# Side-chain swaps in a minibinder against a BadM/Rrf2 regulator

The target is a BadM/Rrf2 family transcriptional regulator from Spirochaetales.

Target sequence: MLKISTKGQYALLLMTDLAEQDPSKYVALKILSHRHNLSIKYAEQILMQLSKTGLVVGLRGNNGGYRLAKTPDQYTAGEILRAMEGNLSPKGVSEGNTVSSVGNDAFWQGFDEAVNHYVDSITLEQIAEKNREFNGFDYVI

Starting binder: HLTPLEREAIELRGDIRVMKRKLARARRLLAAARRDGSAMVAKYAFFVESFESQLQFYQDELQKTLEKMAQ

Predicted starting complex, target first:
């Protein structure tokens, strides 16, 4: 079964949040973390990793925060997830965690390729536009 | 007088306590939702996973801080 980590899922949620905002404005870390029910340190870890890979731009200081590095249509879900997960290999057949035949290895390679094709076909803009079709998205605890 | 590392460890232990309480609450909500067949099962299951991941993050940070203090 394919399992994207919680950090990968929040990376996509945070990037989608930023895609919904004014692209010229930074969104404060405190605002982003509060909106998604995340501790500030946990959210910062994710945003720093996204910044390190060039997907967001961070600004220090009282008026600082994060914004997208490029327009939402220039991101794929795949590159966002890979910034957190590394290579997307749901089965991991090439890392020796498989007990299989050559035929099974070919099958799992095809599975990994299909997953990567899918996530690379979805833009951040498409995800953000889906949110705009609803009255918002609210995770509350 | 606390060193910076000692202060950080105290703060991380506090963060861990908060996450443990949030996780316990989320687990109770999930269990109730499952008993009731509620549409909220998926949402509460995600919150449990989220708080487990956040707890693990703070536990890892605390371990790093304690290793630095031992050097």
């Amino acid at each position: 079964m394919l399992k994207i980590s919680t950090k990968g899922q929040y990376a996509l949620l945070l990037m989608t949040d930023l895609a919904e905002q004014d692209p010229s404005k930074y969104v404060a870390l405190k605002i982003l973390s509060h909106r998604h029910n995340l501790s500030i340190k946990y959210a910062e870890q994710i945003l720093m990793q996204l910044s390190k890979t060039g997907l967001v731009v961070g600004l220090r200081g009282n008026n600082g925060g994060y914004r997208l590095a490029k327009t939402p249509d220039q991101y794929t879900a795949g590159e966002i997830l890979r910034a957190m997960e590394g290579n997307l290999s749901p089965k991991g057949v090439s890392e020796g965690n498989t007990v299989s035949s050559v035929g099974n290895d070919a099958f799992w390679q095809g599975f990994d390729e299909a997953v990567n094709h899918y996530v690379d076909s979805i833009t951040l803009e498409q995800i953000a536009e889906k949110n705009r079709e609803f009255n918002g998205f609210d995770y509350v605890i | 007088h606390l060193t910076p590392l000692e202060r950080e460890a105290i703060e991380l232990r506090g963060d861990i306590r908060v996450m443990k309480r949030k996780l316990a609450r989320a687990r109770r909500l999930l269990a109730a939702a499952r008993r009731d067949g509620s549409a909220m099962v998926a949402k509460y299951a995600f919150f449990v996973e989220s708080f487990e991941s956040q707890l693990q993050f703070y536990q890892d940070e605390l371990q790093k801080t304690l290793e630095k203090m031992a050097q």

Every structure and binding outcome here is computed rather than measured.

## Leu12→Asp, Phe46→Thr, Phe57→Gln

On binder helix 1, Leu12 grazes target Lys41. On helix 2, Phe46 rests against target Gln9 and Tyr10, and Phe57 against target Lys41, Tyr42 and Gln45. Do these polar swaps strengthen predicted binding over the starting baseline?

Prediction: No, binding weakens. The mutant cannot be placed reliably on the target, plausibly because it loses hydrophobic surface.

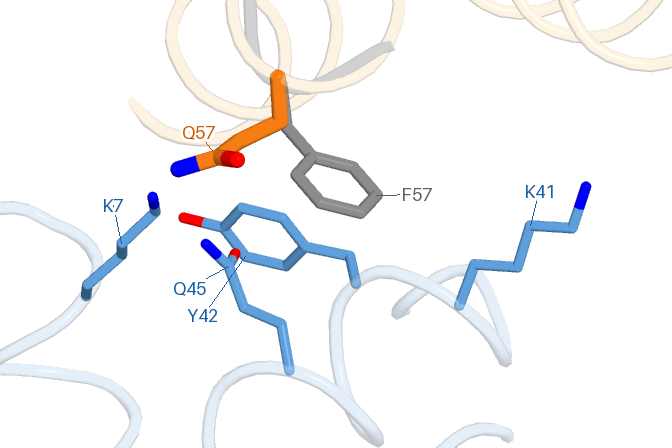
Phe57→Gln overlaid on the baseline pose near target Lys41, Tyr42 and Gln45, with the old side chain gray, the new orange and target residues blue. Only one of the repeated predictions is pictured each time, with dashes for its possible hydrogen bonds; the description keeps to bonds found in a majority of the models.

## Ser50→Gly, Phe57→Met, Tyr58→Leu

On binder helix 2, Ser50 hydrogen-bonds to target Tyr10, Phe57 covers target Lys41, Tyr42 and Gln45, and Tyr58 meets target Lys41 while hydrogen-bonding to target Ser39. Are these swaps expected to enhance or reduce affinity?

Prediction: Enhancing, and this mutant becomes the baseline. Gly50 only brushes target Thr6 and Tyr10, Met57 keeps target Lys41 and Tyr42, and Leu58 keeps target Lys41. Binder Leu12, Phe46 and Phe51 gain packing against target Lys41, Leu13 and Asn37 respectively, while binder Asp15 loses its salt bridge to that lysine. Smaller side chains may together let the binder settle more snugly.

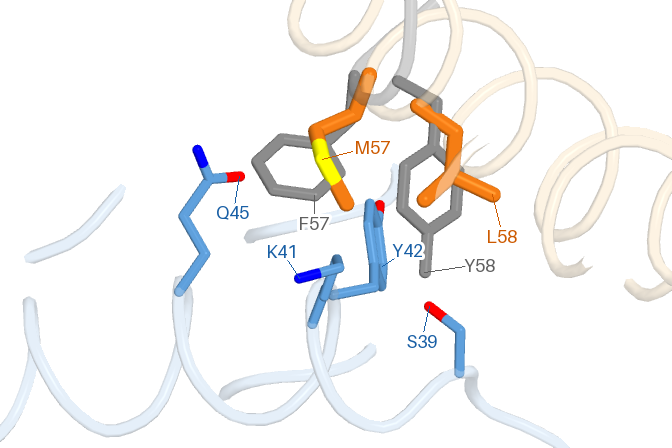
Phe57→Met and Tyr58→Leu beside target Ser39, Lys41, Tyr42 and Gln45.

## Lys22→Gln, Gly50→Glu

Binder Lys22, on helix 1, has no lasting target contact, and Gly50 skims target Thr6 and Tyr10. Say we make both swaps: gain, loss, or no real change in binding?

Prediction: A large loss. No dependable pose emerges, perhaps because glutamate lacks room at position 50.

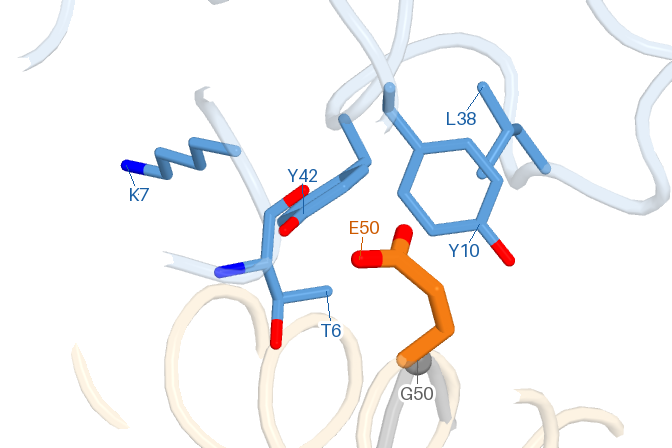
Gly50→Glu overlaid near target Thr6, Tyr10 and Leu38.

## Asp15→Trp, Phe46→Tyr, Gln54→Lys

Binder Asp15 (helix 1) grazes target Lys41, and Phe46 covers target Gln9, Tyr10 and Leu13. Binder Gln54 (helix 2) hydrogen-bonds to the target backbone at Asn37 and Ser39, and lies against target Leu38 and Tyr42. Do these swaps strengthen predicted binding?

Prediction: No, binding weakens sharply. Placement is uncertain. One possible cause is that lysine cannot both donate and accept hydrogen bonds as glutamine does.

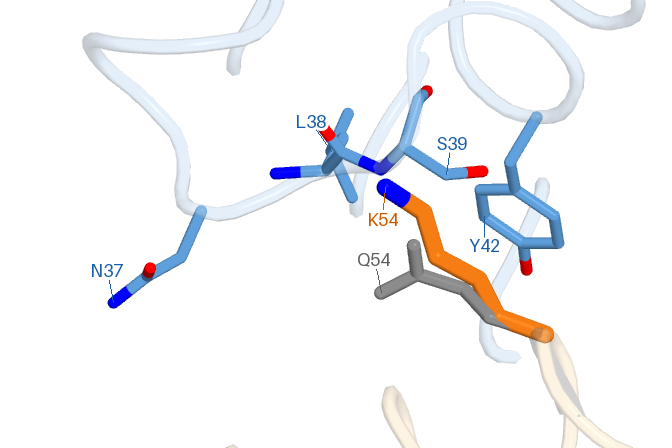
Gln54→Lys overlaid near target Asn37, Leu38, Ser39 and Tyr42.

## Leu12→Ala, Phe46→Gly, Glu49→Arg

Binder Leu12 leans on target Lys41, Phe46 covers the target's Tyr10 patch, and Glu49 (helix 2) brushes target Thr6. Should we expect enhanced or reduced affinity?

Prediction: Greatly reduced, with no reliable pose. Lost packing may contribute, as may a positive charge near the target's lysines.

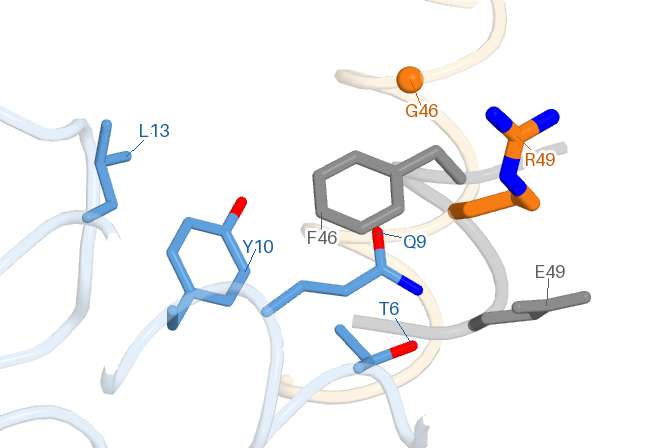
Phe46→Gly and Glu49→Arg with target Thr6, Gln9, Tyr10 and Leu13.

## Leu12→Pro, Asp15→Leu, Phe51→Arg

Binder Leu12 and, faintly, Asp15 touch target Lys41, while Phe51 (helix 2) rests on target Asn37. Say we swap all three: gain, loss, or no real change?

Prediction: A large loss. The complex is poorly defined. Proline may disrupt helix 1, and arginine may replace the ring's packing poorly.

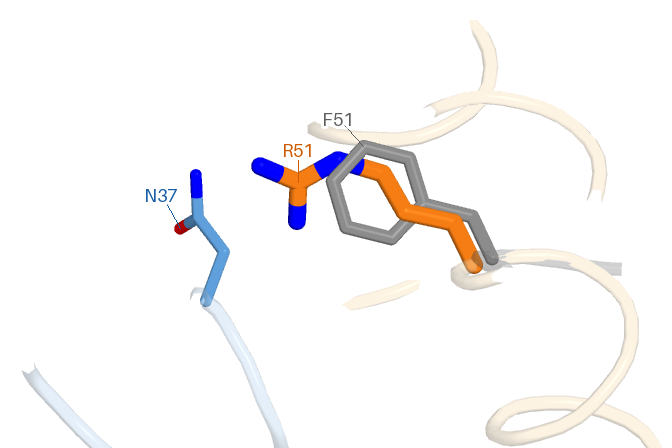
Phe51→Arg overlaid near target Asn37.

## Met19→Ser, Glu49→Thr, Leu58→Tyr

Binder Met19 (helix 1) and Glu49 graze target Ser39 and Thr6 respectively, and Leu58 sits against target Lys41. Is this mutant predicted to bind more strongly than the baseline?

Prediction: No, far more weakly, without a trustworthy pose. The starting binder accommodates Tyr58, so the contacts offer no clear explanation.

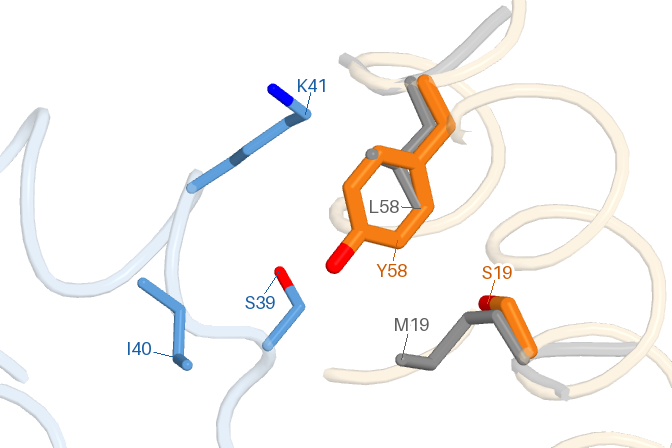
Leu58→Tyr and Met19→Ser overlaid near target Ser39, Ile40 and Lys41.

## Ser53→Asp

Binder Ser53, on helix 2, lies against target Thr6 and Tyr42, hydrogen-bonding to the latter. Is aspartate expected to enhance or reduce affinity?

Prediction: Enhancing, and the swap joins the baseline. Asp53 keeps those contacts and adds a salt bridge to target Lys7. As this is the only swap, the new charge pair is the likely reason.

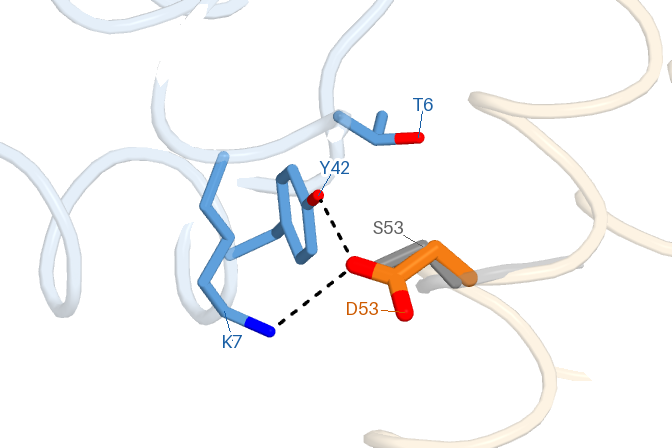
Ser53→Asp with target Thr6, Lys7 and Tyr42.

## Ala26→Trp, Gln54→Ile, Leu58→Glu

Binder Ala26 (helix 1) makes no persistent contact, Gln54 bonds to the target's loop backbone, and Leu58 now only skims target Ser39 and Lys41. With these swaps, is there a gain, a loss, or no real change?

Prediction: A large loss. No convincing pose appears, possibly because isoleucine's side chain cannot hydrogen-bond to the loop.

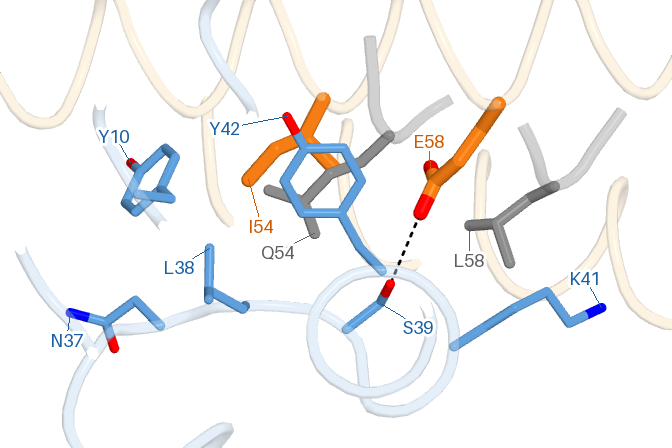
Gln54→Ile and Leu58→Glu with target Asn37, Ser39 and Lys41.

## Lys43→Val, Phe46→Trp, Gln54→Ile

Binder Lys43 (helix 2) has no regular target partner, Phe46 covers the target's Tyr10 patch, and Gln54 holds the target loop. Do these swaps bring stronger predicted binding?

Prediction: No, binding weakens greatly and placement is unreliable. The loop hydrogen bonds are again impossible, and tryptophan may be too bulky.

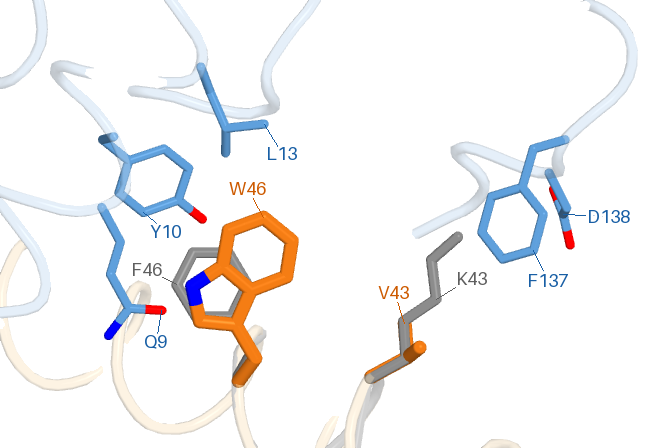
Phe46→Trp and Lys43→Val overlaid near target Tyr10, Leu13 and Phe137.

## Asp15→Asn, Glu61→Lys

Binder Asp15 and Glu61 (helix 2) lightly touch target Lys41 and Gln45 respectively. Is replacing both acids expected to enhance or reduce affinity?

Prediction: Strongly reducing, with no settled pose. Such light contacts hardly explain this, though a more positive binder may suit the target's lysines poorly.

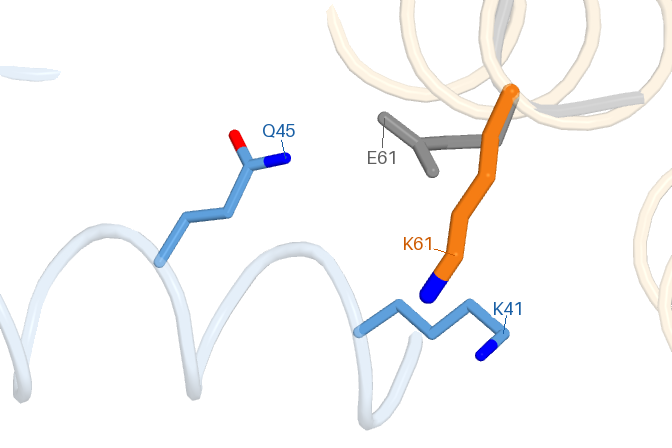
Glu61→Lys overlaid near target Lys41 and Gln45.

## Gly50→His, Gln54→Val

Binder Gly50 brushes target Thr6 and Tyr10, and Gln54 bonds to the backbone of target Asn37 and Ser39. Say we replace both: gain, loss, or no real change?

Prediction: A large loss. The arrangement is uncertain; histidine may crowd the interface while valine forfeits hydrogen bonds.

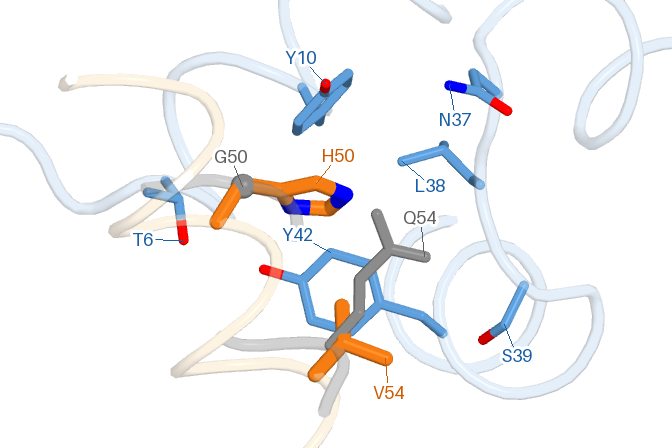
Gln54→Val and Gly50→His with target Tyr10, Asn37 and Ser39.

## Lys43→Phe, Phe47→Asp

Neither Lys43 nor Phe47, both on binder helix 2, touches the target consistently. Does swapping them strengthen predicted binding?

Prediction: No, binding weakens sharply, leaving no dependable pose. Contacts do not account for it, but aspartate might destabilize the helix.

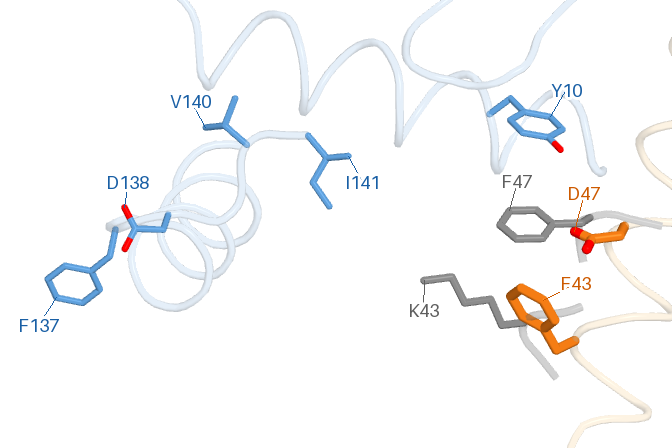
Lys43→Phe and Phe47→Asp with target Tyr10, Phe137 and Ile141.

## Asp53→Tyr, Gln54→Met

Binder Asp53 pairs with target Lys7 and hydrogen-bonds to target Tyr42, while Gln54 holds the target loop. Are these swaps expected to enhance or reduce affinity?

Prediction: Strongly reducing. The mutant finds no reliable placement, probably because it gives up both the charge and the amide.

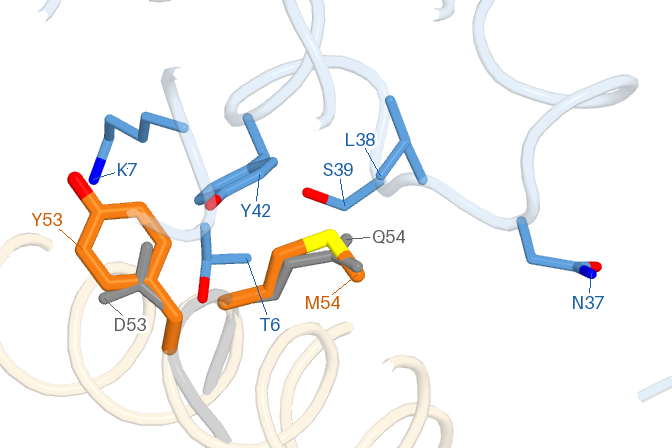
Asp53→Tyr and Gln54→Met overlaid near target Lys7, Asn37, Ser39 and Tyr42.

## Arg25→Lys, Met57→Phe

Binder Arg25 (helix 1) has no lasting contact, and Met57 now lies across target Lys41, Tyr42 and Gln45. Say we introduce both swaps: gain, loss, or no real change?

Prediction: A large gain, and both enter the baseline. Lys25 likewise lacks a steady partner, and Phe57 meets the same three target residues. A broad, rigid ring may fill this surface better than flexible methionine, although the two swaps are not tested separately.

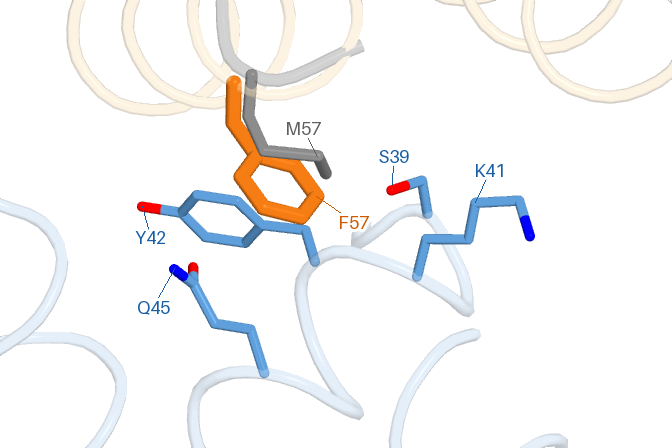
Met57→Phe with target Lys41, Tyr42 and Gln45.

## Gly50→Tyr

Binder Gly50 only just reaches target Thr6 and Tyr10. Does tyrosine bring stronger predicted binding than the baseline's?

Prediction: No, binding weakens greatly, with no credible pose. This lone swap, consistent with the glutamate and histidine mutants, suggests there is little room here.

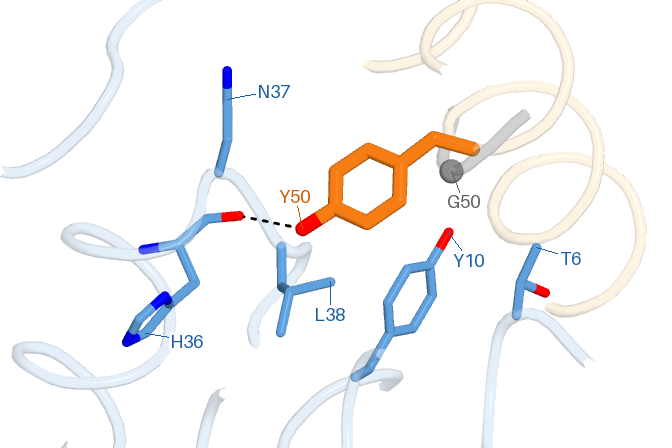
Gly50→Tyr with target Thr6, Tyr10 and Leu38.

## Phe46→Tyr, Phe57→Tyr, Leu58→Ser

Binder Phe46 covers target Gln9, Tyr10 and Leu13, Phe57 spans target Lys41, Tyr42 and Gln45, and Leu58 meets target Lys41. Should we expect these hydroxyl-bearing replacements to enhance or reduce affinity?

Prediction: Strongly reducing. Tyr46 retains only target Tyr10, Tyr57 keeps its partners, and Ser58 loses steady contact. Thinner packing at positions 46 and 58 is a plausible cause.

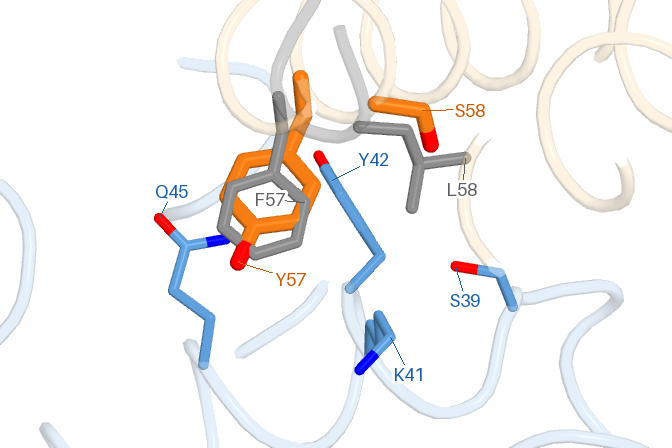
Phe57→Tyr and Leu58→Ser with target Lys41, Tyr42 and Gln45.

## Asp53→Leu

Binder Asp53 touches target Thr6, hydrogen-bonds to target Tyr42 and forms a salt bridge with target Lys7. Say we substitute leucine: gain, loss, or no real change?

Prediction: A large loss, with no well-defined complex. Leucine can make neither polar interaction, which likely explains the result.

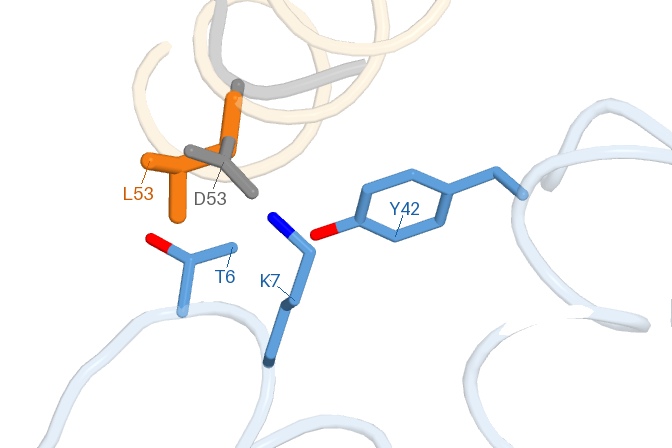
Asp53→Leu overlaid near target Thr6, Lys7 and Tyr42.

## The resulting design

The best design is the Arg25→Lys, Met57→Phe mutant: HLTPLEREAIELRGDIRVMKRKLAKARRLLAAARRDGSAMVAKYAFFVEGFEDQLQFLQDELQKTLEKMAQ

It is predicted to bind far better than the start, with a confidently modelled interface. It carries Arg25→Lys, Ser50→Gly, Ser53→Asp and Tyr58→Leu, with position 57 back to phenylalanine.

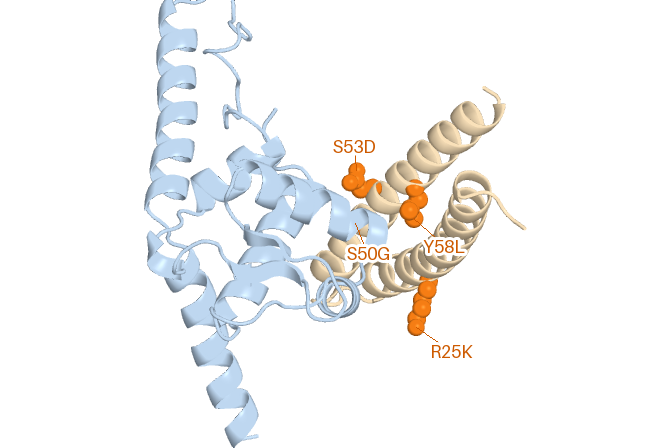
The whole complex, with the target pale blue, the binder pale orange and side chains that differ from the start as orange spheres.

## What this target wants

The predictions favor an interface carried by binder helix 2, with a polar center between two phenylalanines. Phe46 covers target Gln9, Tyr10 and Leu13, and Phe57 covers target Lys41, Tyr42 and Gln45. Between them, position 53 favors a short acid that engages target Lys7 and Tyr42, position 54 an amide for the backbone of target Asn37 and Ser39, and position 50 a very small residue. Around these, binder Leu12 and Leu58 rest against target Lys41, binder Phe51 meets target Asn37, and binder Glu49 pairs with target Lys3.

Single swaps argue against bulk at position 50 and a hydrophobic residue at 53. Combined swaps argue, less directly, against replacing Phe46 or Gln54, putting polar side chains at 57 or 58, and making the binding face more positive.